# Mutating a nanobody against pyrroloquinoline quinone biosynthesis protein D

Our target is pyrroloquinoline quinone biosynthesis protein D from Thermomonosporaceae: MTPESIPKRRTSVRARKFRGQLLVSIDEETFELSESAEFIFRGINGRRSVQEIGVLLAEKYAIPVDTAVEDVAELLDALARSDILEFPG

Our starting binder is this nanobody, numbered sequentially along its chain: QVQLVETGGGLVQPGGSLKLSCAASGSISSHDAIGWYRQAPGKQRELVATMMKFFTIYSEDSVKGRFTISRDNAKNTVYLQMNSLKPEDTAVYYCNAVIRSGPEESYWGQGTQVTVSS

Every structure here comes from a model, and every effect on binding is predicted from those structures, not measured.

## Round 1: Phe54→Leu

We begin in the binder's CDR2 loop, where Phe54 rests against target Ala37 and Asp71 while its backbone hydrogen-bonds to Ser34. With leucine, the prediction is an improvement on the starting design, so Leu54 enters our baseline, the best design so far.

Leucine keeps the Ser34 bonds and the Asp71 contact but gives up Ala37, and binder Glu60 gains packing against target Glu28. The smaller side chain may fit more easily here.

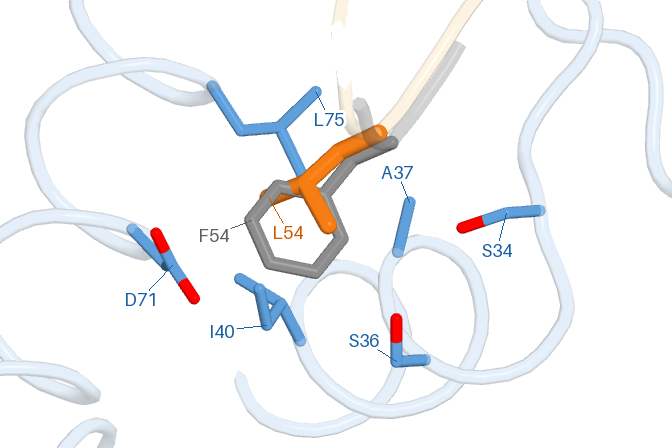
Phe54→Leu, with the old side chain in gray, the new one in orange, and target residues including Ser34, Ala37 and Asp71 in blue. These views use one predicted model apiece and draw its polar contacts as dashes; the text follows the consensus of the predictions, so the two can differ.

## Round 2: Ala33→Asp

Binder Ala33, in CDR1, has no lasting contact with the target. Relative to the baseline, aspartate is predicted to strongly disfavor complex formation.

Asp33 finds no partner either, and the binder shifts, losing contacts with target Glu28 and Glu29. Extra negative charge may be unwelcome near so acidic a surface.

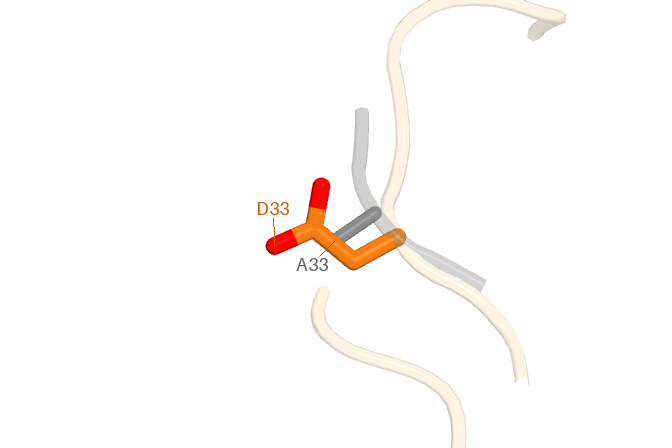
Ala33→Asp, with no target residue near enough to draw.

## Round 3: Lys53→Met, Leu54→Phe and Phe55→Tyr

Binder Lys53 forms a salt bridge with target Asp71, which Leu54 also touches, and Phe55 nestles among target Phe31, Leu33, Leu75 and Ala78. For predicted binding, this trio is harmful.

Phe54 regains target Ala37, but Met53 only grazes Ser34, and Tyr55 loses Leu33. The missing salt bridge, a hydroxyl in a nonpolar pocket and the reversal of round 1 could each contribute.

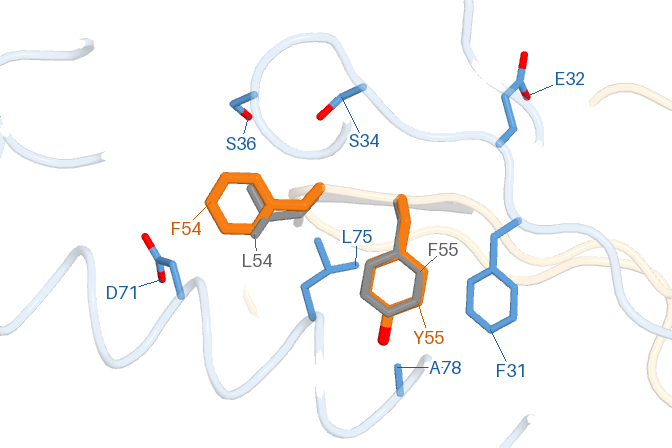
Leu54→Phe and Phe55→Tyr beside target Phe31, Ser34, Asp71 and Leu75.

## Round 4: His31→Tyr

Back in CDR1, binder His31 hydrogen-bonds to Glu74 on a target helix. With tyrosine, the model gives a large regression from the baseline.

Tyr31 makes no stable contact. Its larger ring probably cannot place a hydrogen-bond donor where the carboxylate needs one.

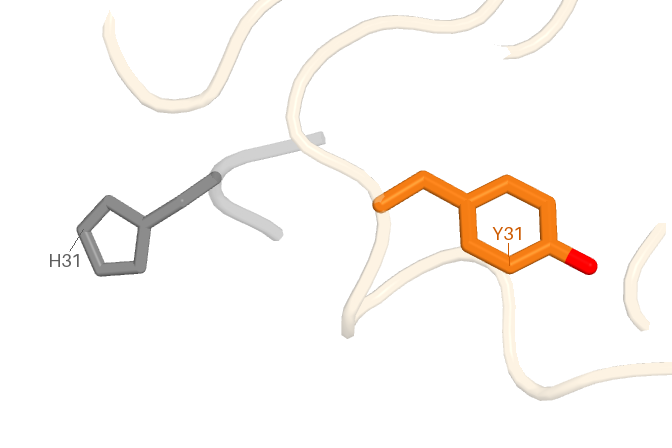
His31→Tyr, with the old binder overlaid on the new pose and no target residue within drawing range.

## Round 5: Lys53→His, Phe55→Val and Arg100→Trp

Binder Lys53 pairs with target Asp71, Phe55 fills the nonpolar pocket, and Arg100, in CDR3, lies near the target's similarly charged Arg81. Compared with the baseline, these mutations are expected to weigh heavily against complex formation.

The model cannot place this binder reliably, so we have no new contacts to inspect. Weakening a charge pair while underfilling the pocket is one plausible cause.

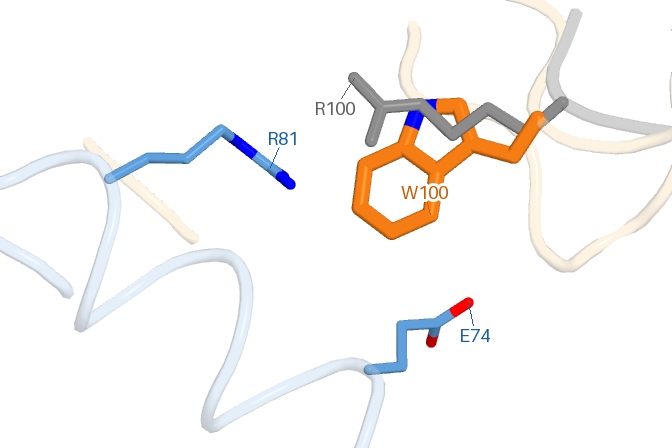
Arg100→Trp, overlaid on the baseline pose near target Glu74 and Arg81.

## Round 6: His31→Arg, Lys53→Ile and Thr56→Val

Binder His31 and Lys53 engage target Glu74 and Asp71 respectively, while Thr56 bonds backbone to backbone with target Glu32. For modelled binding, the combination is very harmful.

No trustworthy arrangement emerges. Isoleucine cannot make the lysine's salt bridge, but this round cannot separate the three mutations.

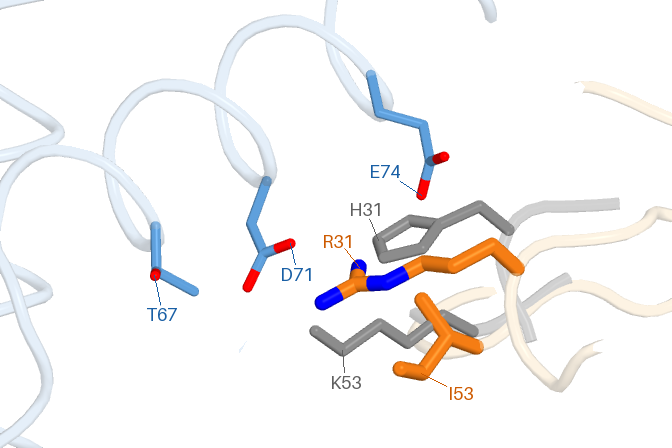
His31→Arg and Lys53→Ile, placed on the baseline pose beside target Thr67, Asp71 and Glu74.

## Round 7: Phe55→Glu, Thr56→Val and Arg100→Lys

Here we change the binder's pocket residue Phe55, its neighbor Thr56 opposite target Glu32, and Arg100 near target Arg81. The prediction is a steep drop from the baseline.

The binder's position is uncertain. Burying glutamate among nonpolar side chains should be costly, although the other mutations may share the blame.

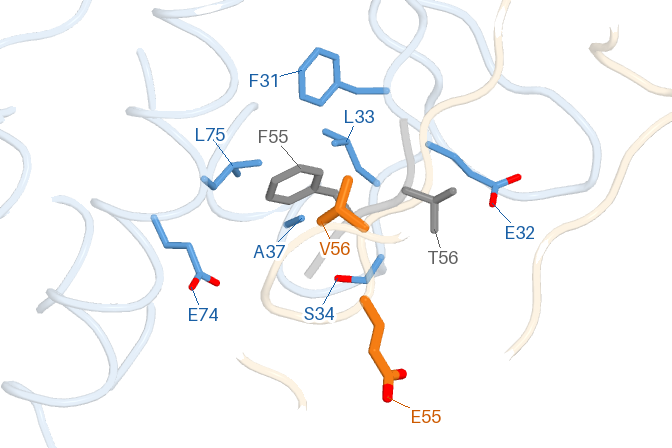
Phe55→Glu and Thr56→Val, set on the baseline pose with target Phe31, Glu32, Leu33 and Leu75.

## Round 8: Met52→Leu

Binder Met52 leans against target Glu74. In the model, leucine seems to leave complex formation essentially unaffected, and the baseline keeps methionine.

Leu52 just brushes Glu74, suggesting that close packing here contributes little.

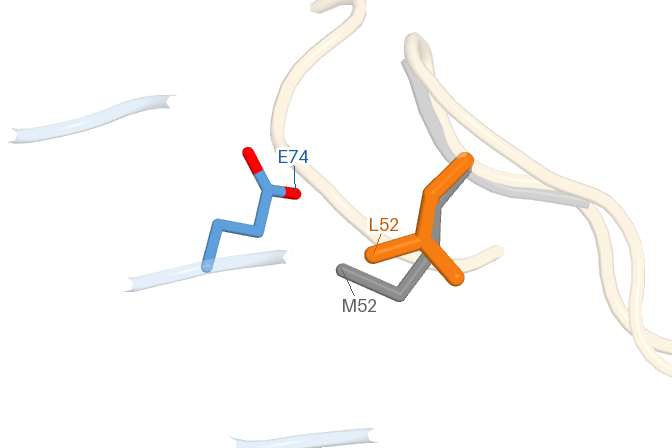
Met52→Leu beside target Glu74.

## Round 9: Thr56→Val

Binder Thr56 meets target Glu32 through a backbone hydrogen bond, and valine swaps its side-chain hydroxyl for a methyl. For predicted binding, this mutation alone is severely harmful.

The model finds no dependable placement. The contacts do not explain why, since valine offers the same backbone groups.

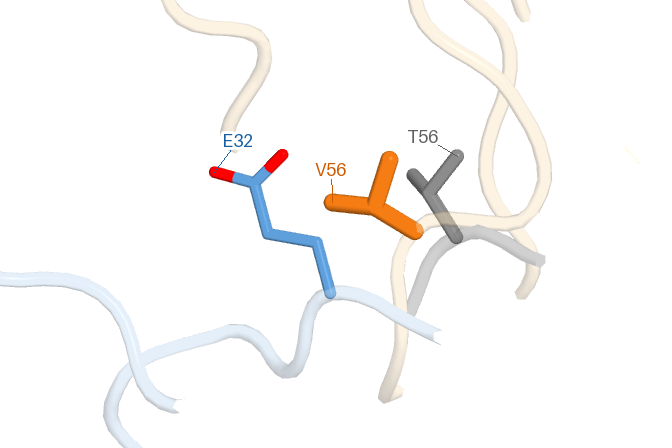
Thr56→Val opposite target Glu32.

## Round 10: Ile34→Met, Phe55→Gly and Tyr58→Leu

Binder Ile34 has no regular target partner, Phe55 occupies the pocket, and Tyr58 lies against target Glu32 while its backbone bonds to Thr30. The computed result is a major step down from the baseline.

We get no reliable geometry. Glycine would leave the pocket empty, a likely cost that is not isolated here.

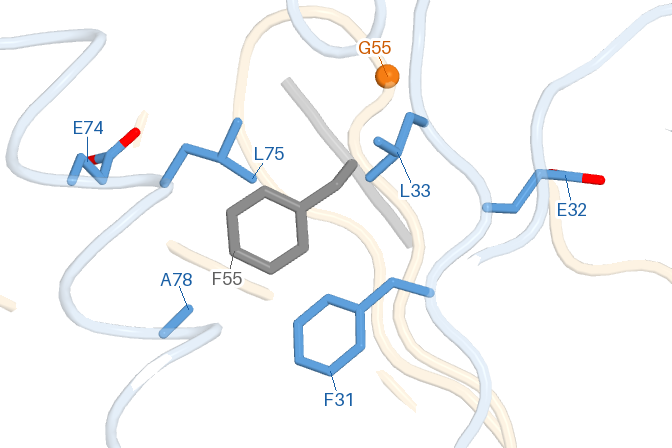
Phe55→Gly, overlaid on the baseline pose among target Phe31, Leu33, Leu75 and Ala78.

## Round 11: Lys53→Ile

Now we change only binder Lys53, the partner of target Asp71. Relative to the baseline, isoleucine is predicted to disfavor the complex sharply.

The model does not settle on an interface. A branched hydrocarbon has neither lysine's reach nor its charge, so the salt bridge probably helps anchor CDR2.

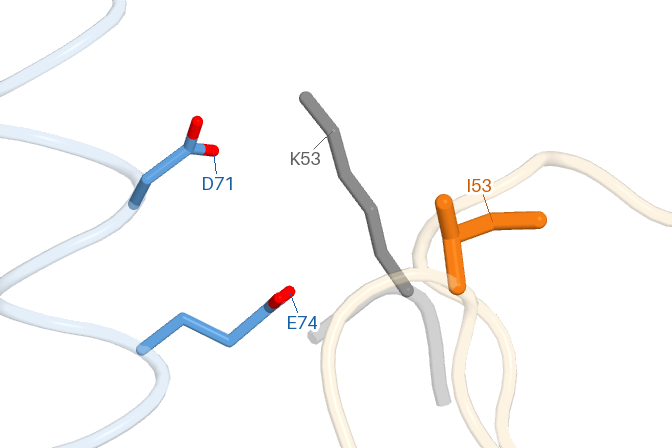
Lys53→Ile, placed on the baseline pose near target Asp71 and Glu74.

## Round 12: Phe55→Leu

Binder Phe55 spans target Phe31 and Leu33 on a strand and Leu75 and Ala78 on a helix. For computed binding, leucine is detrimental.

Leu55 still reaches Phe31 and Leu75 but misses the other two, while binder Leu54 picks up a contact with target Leu75. It appears that the pocket needs size and shape as well as hydrophobicity.

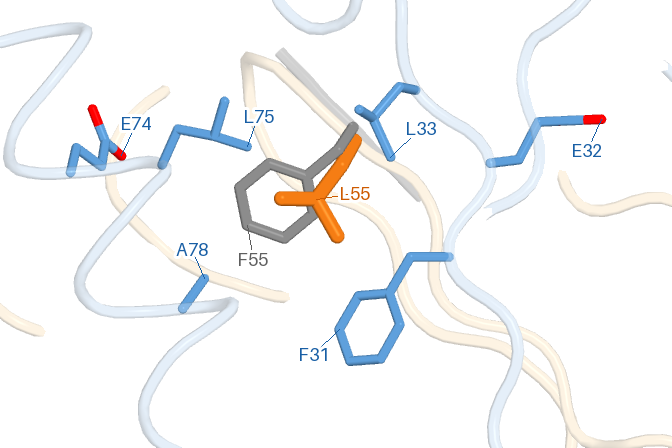
Phe55→Leu among target Phe31, Leu33, Leu75 and Ala78.

## Round 13: Phe55→Ile

Next, isoleucine replaces the binder's same pocket-filling ring. The prediction is a large regression from the baseline.

Unlike leucine, it yields no convincing placement. The two are isomers, so branching next to the backbone may add an awkward fit to the loss of the ring.

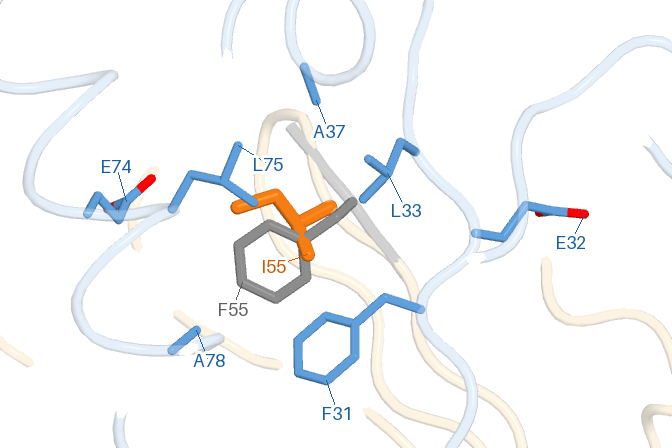
Phe55→Ile, set on the baseline pose among target Phe31, Leu33, Leu75 and Ala78.

## Round 14: Met52→Arg, Lys53→Phe and Ile57→Asn

Binder Met52 touches target Glu74, Lys53 pairs with Asp71, and Ile57 lies on Glu29 and Phe31. Against the baseline, this set is expected to make complex formation much less favorable.

The interface is unresolved. Losing the lysine's charge and a nonpolar contact could both matter, and a neighboring arginine evidently does not rescue the set.

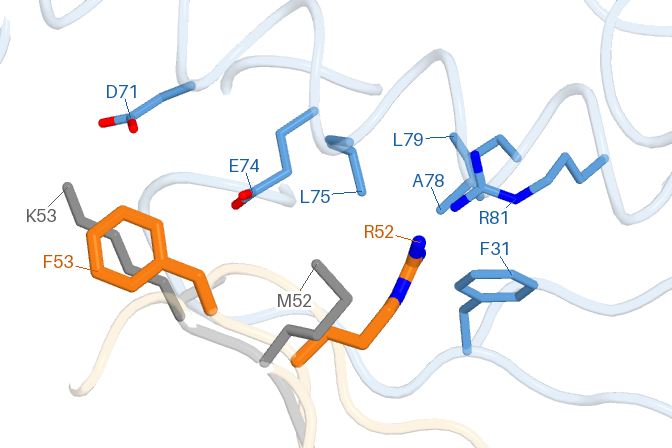
Met52→Arg and Lys53→Phe, overlaid on the baseline pose near target Asp71, Glu74, Leu75 and Ala78.

## Round 15: Arg100→Val

Binder Arg100 sits close to target Arg81, positive facing positive. For predicted binding, valine is harmful.

Val100 makes no persistent contact, so the local picture does not explain the loss. Perhaps arginine's charge suits the largely acidic site despite its immediate neighbor.

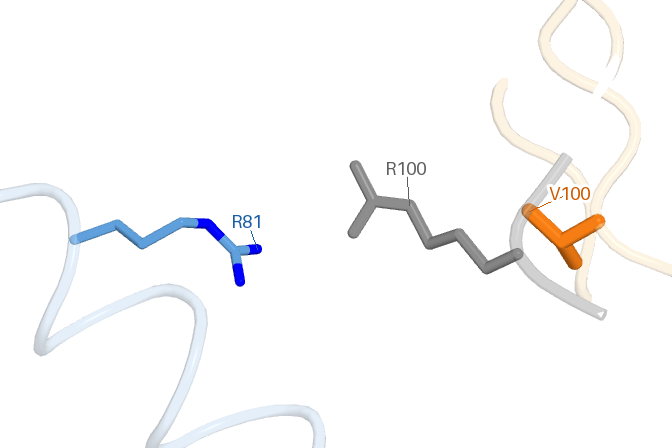
Arg100→Val near target Arg81.

## Round 16: Tyr58→Leu

Binder Tyr58 holds target Thr30 by its backbone and meets Glu32 with its side chain. With leucine, the prediction is no real change from the baseline, which keeps tyrosine.

Leu58 preserves both interactions, so the ring seems dispensable. Contacts with target Glu28 and Glu29 disappear elsewhere at little apparent cost.

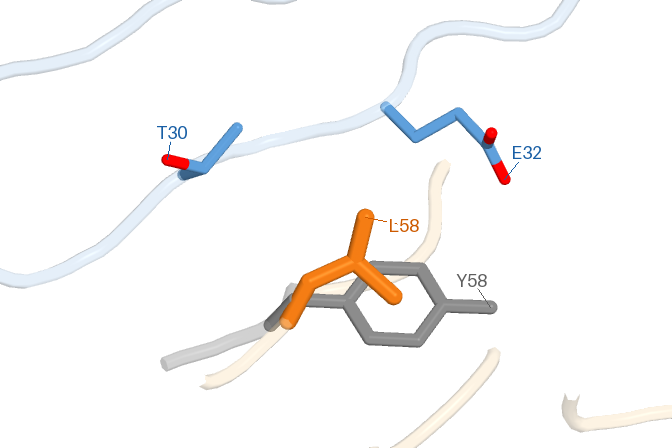
Tyr58→Leu beside target Thr30 and Glu32.

## Round 17: Phe55→Met, Ile57→Ser and Tyr58→Val

These binder residues line the target strand, with Phe55 in the pocket, Ile57 on Glu29 and Phe31, and Tyr58 at Thr30 and Glu32. Relative to the baseline, the modelled complex seems strongly disfavored.

The placement is too uncertain to read. Trimming three side chains together may remove too much packing surface.

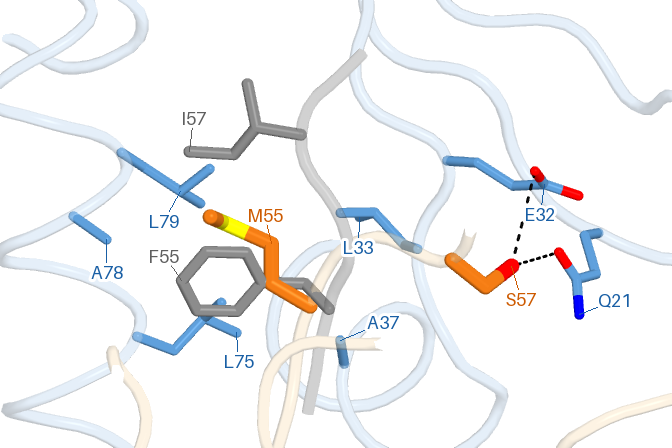
Phe55→Met and Ile57→Ser with target Gln21, Glu32, Leu33, Leu75 and Ala78.

## Round 18: Met52→Ile, Lys53→Leu and Tyr58→Leu

Binder Met52 and Lys53 face target Glu74 and Asp71, while Tyr58 meets Thr30 and Glu32. For expected binding, the trio is highly damaging.

No clear docking arrangement appears. Tyr58→Leu is tolerated alone, so the lost salt bridge is a reasonable suspect, though Met52→Ile may contribute.

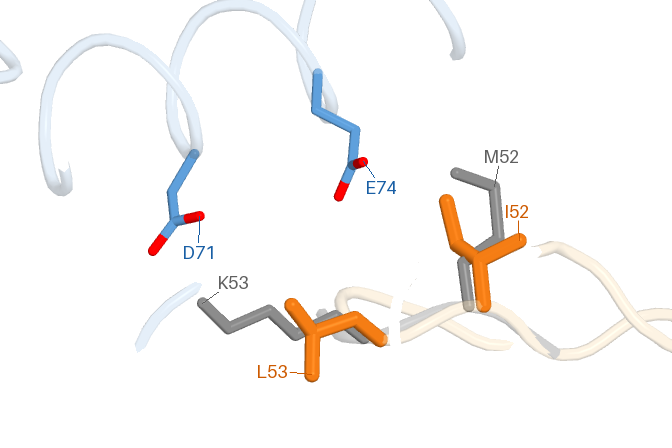
Met52→Ile and Lys53→Leu, placed on the baseline pose beside target Asp71 and Glu74.

## Round 19: His31→Arg, Met52→Leu and Thr56→Val

Binder His31 hydrogen-bonds to target Glu74, Met52 rests on that same residue, and Thr56 pairs with the Glu32 backbone. The prediction is an improvement on the baseline, and all three mutations are kept.

Arg31 lies against target Glu70 and forms salt bridges with Glu70, Asp71 and Glu74. Leu52 packs against Glu74, and Val56 retains the backbone bond.

A long, positive side chain plausibly suits this acidic cluster, but Arg31 is never tested alone, so the credit belongs to the combination. Notice how much context matters: Thr56→Val fares badly by itself, and again in round 6, where Arg31 is present but Lys53 is gone.

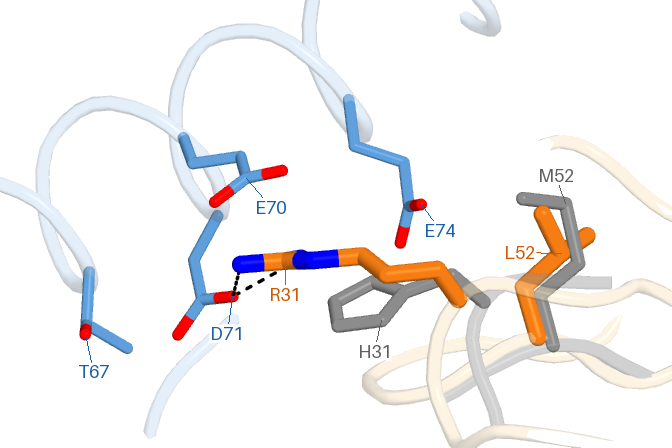
His31→Arg and Met52→Leu beside target Thr67, Glu70, Asp71 and Glu74.

## His31→Arg, Met52→Leu, Phe54→Leu and Thr56→Val together

Our best design combines rounds 1 and 19: QVQLVETGGGLVQPGGSLKLSCAASGSISSRDAIGWYRQAPGKQRELVATMLKLFVIYSEDSVKGRFTISRDNAKNTVYLQMNSLKPEDTAVYYCNAVIRSGPEESYWGQGTQVTVSS

It is predicted to bind far better than the starting nanobody, with moderate confidence in the modelled interface.

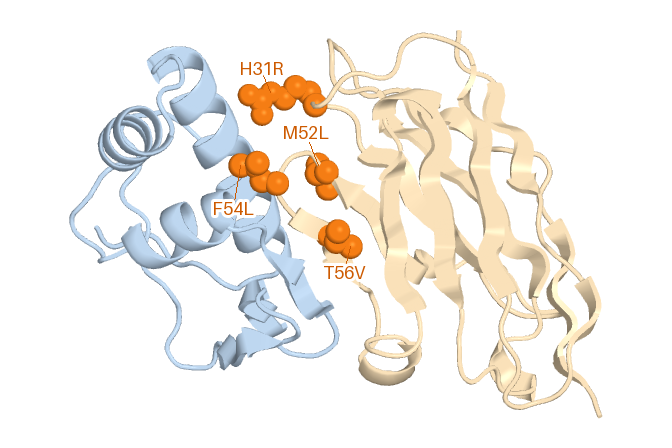
The whole final complex, with the target in pale blue, the binder in pale orange and the mutated side chains as orange spheres.

So what does this target want? Along its acidic helix, the predictions favor long, positive side chains: binder Lys53 at target Asp71 and, within the final combination, Arg31 across Glu70, Asp71 and Glu74. In the pocket formed by target Phe31, Leu33, Leu75 and Ala78, they favor phenylalanine at binder position 55.

They also favor a CDR2 backbone running alongside the target strand, with binder positions 54, 56 and 58 bonded to Ser34, Glu32 and Thr30. Leucine does better than phenylalanine at 54, and Ile57 supplies nonpolar packing against target Phe31. Position 52 accepts methionine or leucine, and position 58 tyrosine or leucine.

The predictions argue against removing the binder's charge at 53 or 100, shrinking Phe55, or introducing Asp33 or Tyr31. They support Val56 only in the company of Arg31, Leu52 and an intact Lys53.